# Nanobody replacements at the surface of an RND transporter

The target was an RND transporter from Chloroflexales, or possibly a single domain of it.

Target sequence: MSDRRENALHIPAAAVRSENGANVVSVVSTDKDGNQTVATQPVELGLRTSDQVEILSGLSDGQQVLVKE

The site combined strand residues (H10, I11, P12, V28, T30, D31, G34, Q36, Q52) with loop residues (K32, D33 and the stretch from Q63 to E69). The binder was a 124-residue nanobody, numbered sequentially along its chain rather than by an antibody scheme.

Starting nanobody: QVKLEESGGGSVQTGGSLRLTCAASGRGASSHAMGWFRQAPGKEREFVSGISWNGGTTGYADSVKGRFTISRDNAKNTVDLQMNSLKPEDTAIYYCAAPRLVGFNTRPALYAYWGQGTQVTVSS

All structures and binding outcomes here were computational predictions, and none was measured. Each mutant was built on the baseline, the best design up to that point, and compared with it.

## CDR1 and the length of CDR3

The first mutant was H32L + V102A + R107F. Binder H32 had touched target V67, V102 had lain against P12 and V65, and R107 had hydrogen-bonded to the D31 backbone. Predicted binding was improved, and this became the baseline. L32 still met V67, while A102 kept P12 and the backbone bond to V65. F107 traded the arginine's bond for packing against T30, K32 and G34. A flat ring may suit a surface left open by glycine, though no single replacement could be credited.

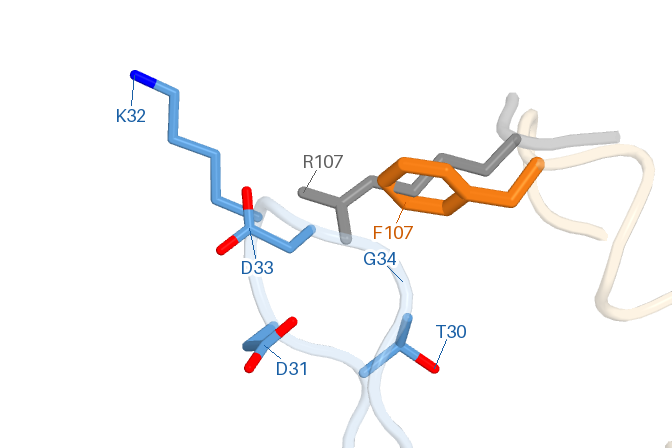
R107F beside target T30 to G34, with the old side chain in gray, the new one in orange and target residues in blue. The close-ups each come from a single predicted structure, whose polar contacts are dashed; the description keeps to bonds found in a majority of the models.

Next came F104Y + L110V. The binder's F104 had a backbone hydrogen bond to target Q64, and L110 touched T30 and Q36. The pair ranked better and was carried forward. Y104 kept the same bond and V110 retained only Q36, so the contacts did not explain the gain.

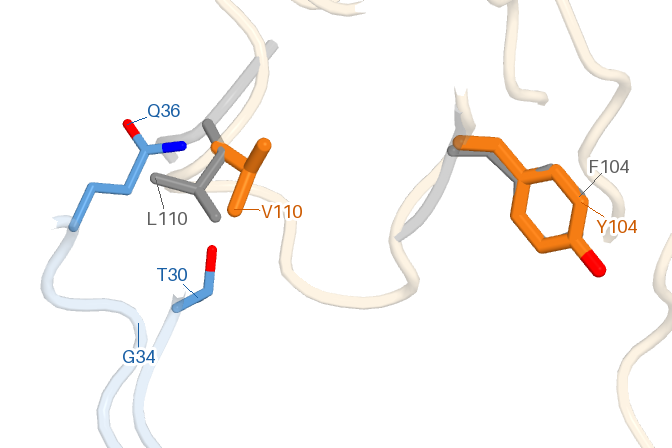
L110V and F104Y, with target T30, G34 and Q36.

A102T replaced an alanine that touched target P12 and paired with the V65 backbone. It was expected to help and joined the baseline. T102 kept both interactions, restored packing against V65 and added a side-chain hydrogen bond to that residue's backbone; F107 also reached D33. Threonine probably fitted because it offers both a methyl for packing and a hydroxyl for the exposed backbone.

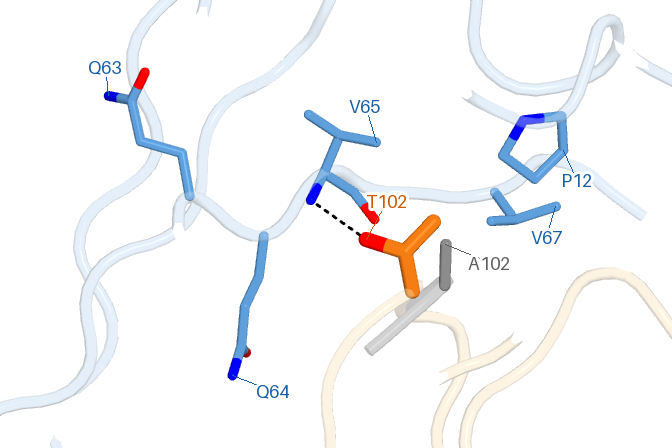
A102T near target P12, V65 and V67.

In G103N + Y104V + F107Y, the original glycine had only grazed target Q64, Y104 had bonded to Q64 through its backbone, and F107 had covered T30, K32, D33 and G34. Predicted binding was greatly reduced, and the mutant was dropped. N103 made new hydrogen bonds to the G62 and Q63 backbones and V104 kept the Q64 bond, but Y107 lost K32 and D33. That lost packing, or the loss of glycine's flexibility, may have outweighed the added bonds.

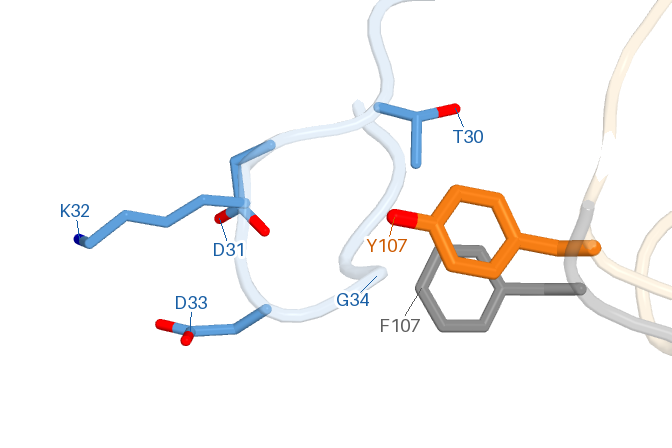
F107Y against the target stretch from T30 to G34.

T102I altered the threonine that lay against target P12 and V65 and bonded to the V65 backbone. It ranked worse, so T102 stayed. Isoleucine reached I11 and kept the backbone pairing, but could not make the hydroxyl's bond. Binder R100 and Y113 also lost, respectively, a salt bridge and a hydrogen bond to E69. Extra nonpolar bulk seemed a poor exchange for the hydroxyl.

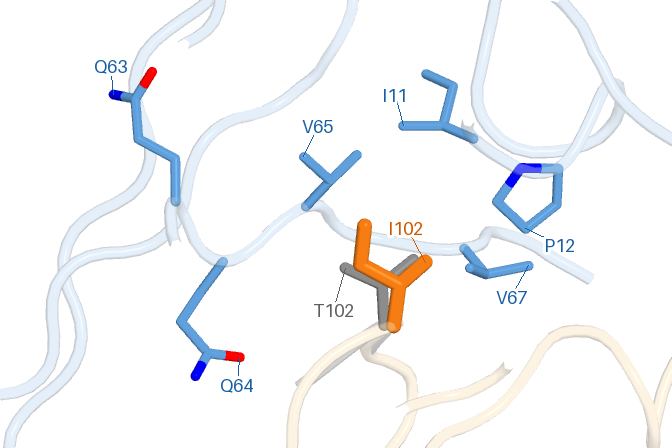
T102I among target I11, P12, V65 and V67.

## The surface around target Q36

L101Y + V110L changed a leucine that touched target V28 and L66 and a valine that touched Q36. Together they were expected to help, and both were kept. Y101 retained V28 and L66 while packing against and hydrogen-bonding to Q36, and L110 spanned G34 and Q36. Binder S31 gained V67, although Y104 lost its Q64 bond, N105 its T30 bond and F107 its K32 contact. Tyrosine plausibly bridged the nonpolar patch and the polar glutamine, but the two effects were not separated.

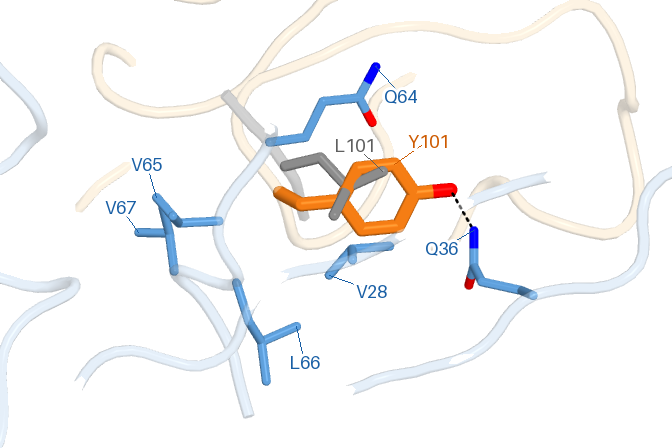
L101Y with target V28, Q36 and L66.

L110I swapped the leucine lying over target G34 and Q36 for its isomer. Predicted binding fell sharply, and leucine was retained. I110 touched only Q36, and despite new contacts to Q64 and T30 elsewhere, Y101 lost L66 and S31 lost V67. Branching close to the backbone may have shifted the loop. The similarly branched valine had appeared in an improved mutant, so this penalty may depend on neighbors such as Y101.

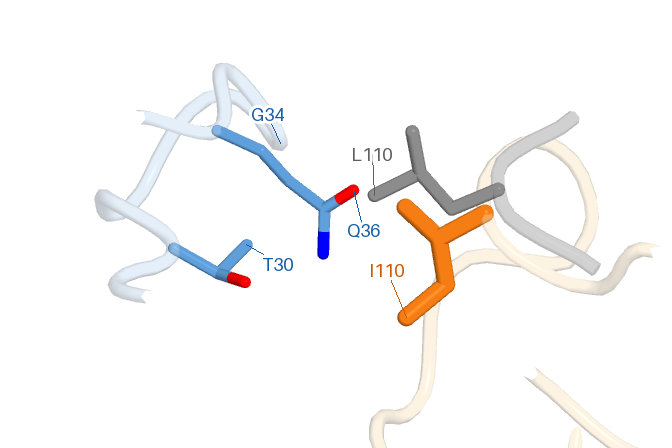
L110I near target T30, G34 and Q36.

## CDR2 and the flanking loops

W53S + G103F + F107G involved the tryptophan resting against target I11, P12 and Q52, the glycine beside Q64, and the phenylalanine over T30, D33 and G34. The mutant ranked far worse and was discarded. It could not be placed reliably on the target, so its contacts were unknown. Removing rings from separate patches while adding bulk at 103 offered several possible causes.

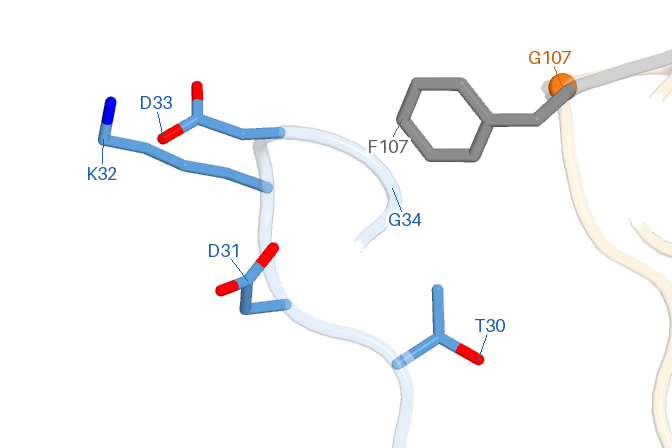
F107G laid onto the earlier design's pose, beside target T30 to G34.

For L32V + W53V, the outgoing leucine had touched target V67 and K68, and the tryptophan I11, P12 and Q52. These replacements were expected to hurt badly and were not kept. V32 only brushed V67, V53 made no consistent contact, and S31 lost V67. Both valines were probably too short to reach the surfaces their predecessors covered.

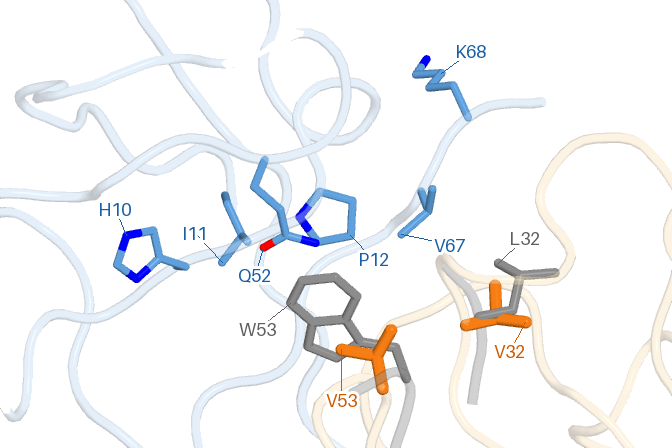
W53V and L32V, with target I11, P12, Q52, V67 and K68.

W53I + Y101I put isoleucines in place of the tryptophan at target P12 and the tyrosine spanning V28, Q36 and L66. Predicted binding was much reduced, leaving the baseline as it was. No trustworthy binding arrangement emerged. Isoleucine lacks both tryptophan's broad face and tyrosine's hydroxyl, and either loss could have mattered.

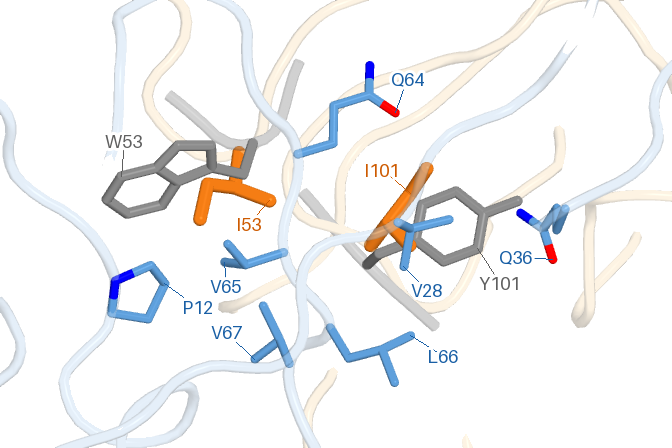
Y101I and W53I, with target P12, V28, Q36 and L66.

In R27E + F107L, binder R27 had bonded through its backbone to target K68, and F107 had covered T30, D33 and G34. This pair ranked far worse and was set aside. E27 kept the backbone bond, whereas L107 made only glancing contact with G34, and Y101 exchanged L66 for Q64. The missing ring was the more visible loss, though the charge reversal could also have contributed.

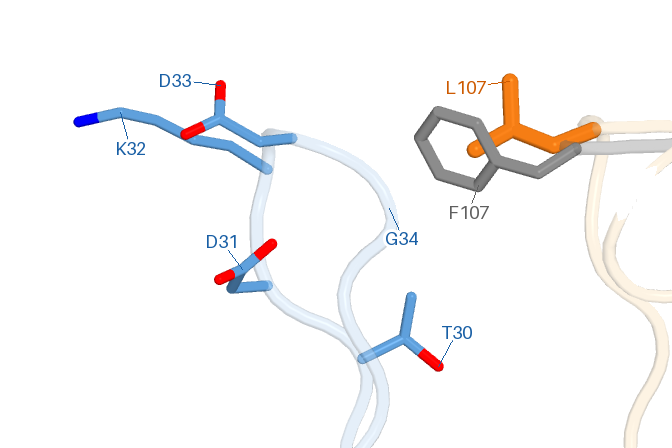
F107L beside target T30, D33 and G34.

W53T + T102V changed both the tryptophan and the threonine that met target P12, the latter also bonding to V65. A large loss of binding was predicted, and neither replacement was adopted. The model gave no dependable placement. Valine resembles threonine without the hydroxyl and had been accommodated in the starting design, making W53T the likelier main cause.

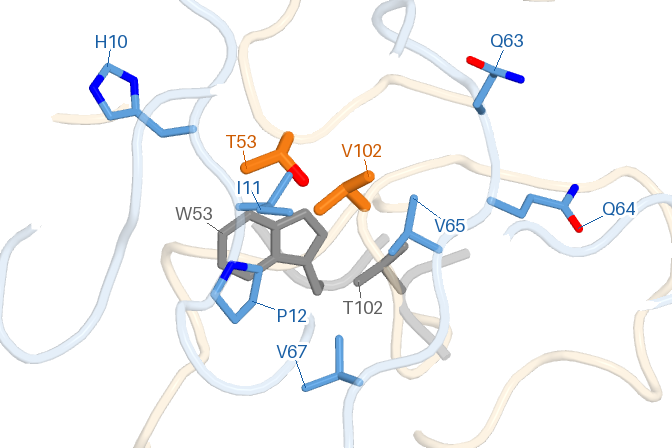
T102V and W53T near target I11, P12 and V65.

## CDR3 along target Q63 to E69

R100Y replaced an arginine that paired with the backbones of target V67 and K68 and lay against K68. Predicted binding was reduced, so arginine remained. Y100 kept the V67 pairing and touched E69, but gave up both interactions with K68. The flexible, positive arginine may better suit this stretch, which ends in an acidic residue.

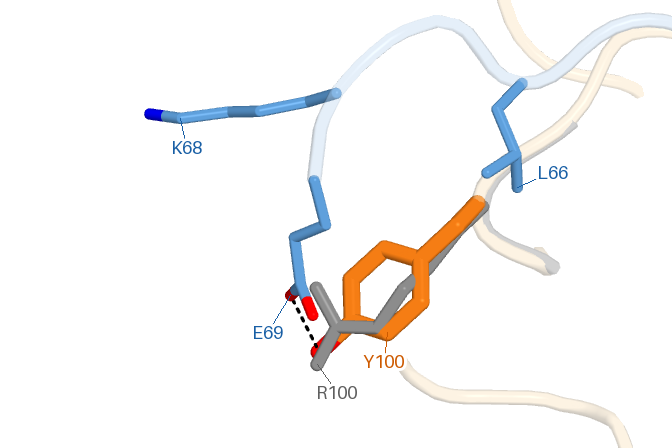
R100Y with target L66, K68 and E69.

G103Y added a ring where glycine had scarcely met target Q64. It ranked far worse and was rejected. Y103 packed against Q63 and Q64, and Y101 gained Q64, while S31 lost V67. Added contact evidently was not enough. As asparagine and phenylalanine here had also belonged to poorly ranked mutants, the loop may need a backbone shape that glycine adopts most easily.

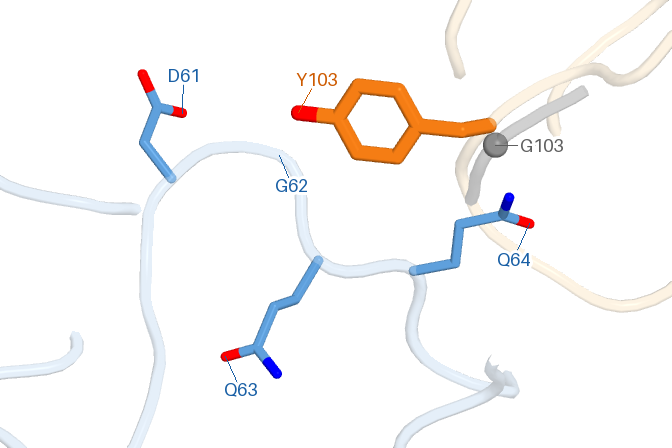
G103Y beside target Q63 and Q64.

T102S + F107I altered the threonine against target P12 and V65 and the phenylalanine over T30, D33 and G34. The combination was expected to hurt considerably and was not retained. S102 preserved the hydrogen bonds to V65 but no longer packed against it. I107 only skimmed G34, and the Y101 contact with L66 and S31 contact with V67 disappeared. Lost packing probably mattered, although the share of each replacement was unclear.

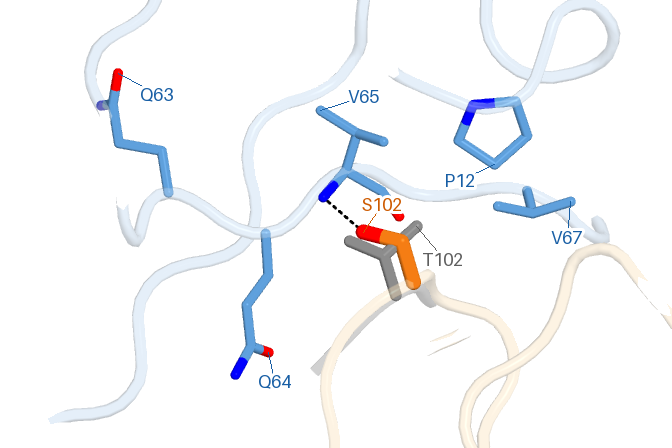
T102S near target P12, V65 and V67.

T102L replaced only the threonine that touched target P12 and bonded to V65. Predicted binding dropped steeply, and threonine was kept. The complex could not be modelled with confidence. Leucine lacks the hydroxyl and extends farther, so it may have crowded a position that had accommodated alanine, valine and threonine.

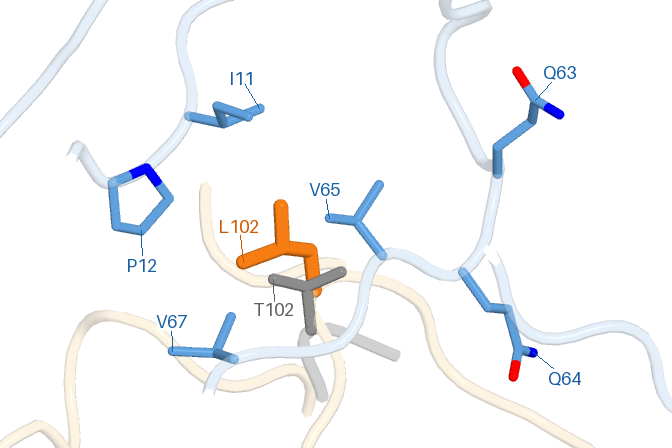
T102L among target I11, P12, V65 and V67.

## The resulting interface

The best design was the baseline reached with L101Y + V110L. Relative to the start it carried H32L + L101Y + V102T + F104Y + R107F, with position 110 back to leucine. It ranked far better than the starting nanobody, and its interface was predicted with confidence.

Final nanobody: QVKLEESGGGSVQTGGSLRLTCAASGRGASSLAMGWFRQAPGKEREFVSGISWNGGTTGYADSVKGRFTISRDNAKNTVDLQMNSLKPEDTAIYYCAAPRYTGYNTFPALYAYWGQGTQVTVSS

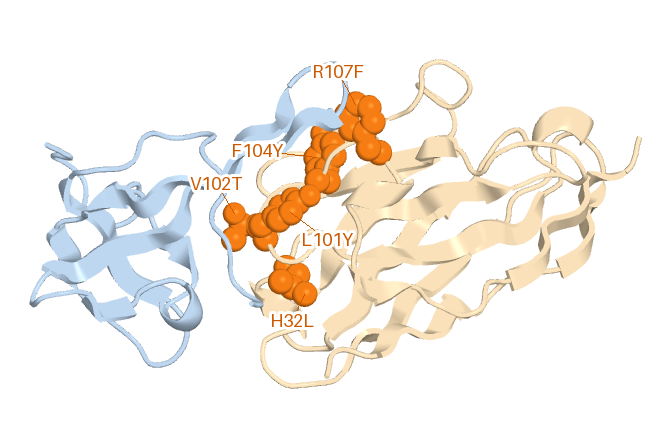
The whole final complex, with the target in pale blue, the binder in pale orange and side chains that differ from the start as orange spheres.

The predictions favored a CDR3 that paired with the target backbone at V65, V67 and K68. Single replacements supported arginine at binder position 100, the compact, hydroxyl-bearing threonine at 102, glycine at 103 and leucine rather than isoleucine at 110, over target G34 and Q36.

Evidence from combined replacements favored aromatic side chains around that core: W53 against target I11, P12 and Q52, Y101 across V28, L66 and Q36, and F107 over T30, D33 and G34. Binder L32 supplied nonpolar packing against V67 and K68, while the contribution of Y104 remained unclear.

The predictions argued against larger nonpolar residues at 102, side chains at 103, and small or aliphatic substitutes for W53 and F107. They did not reward added contacts for their own sake, particularly when existing packing was lost elsewhere.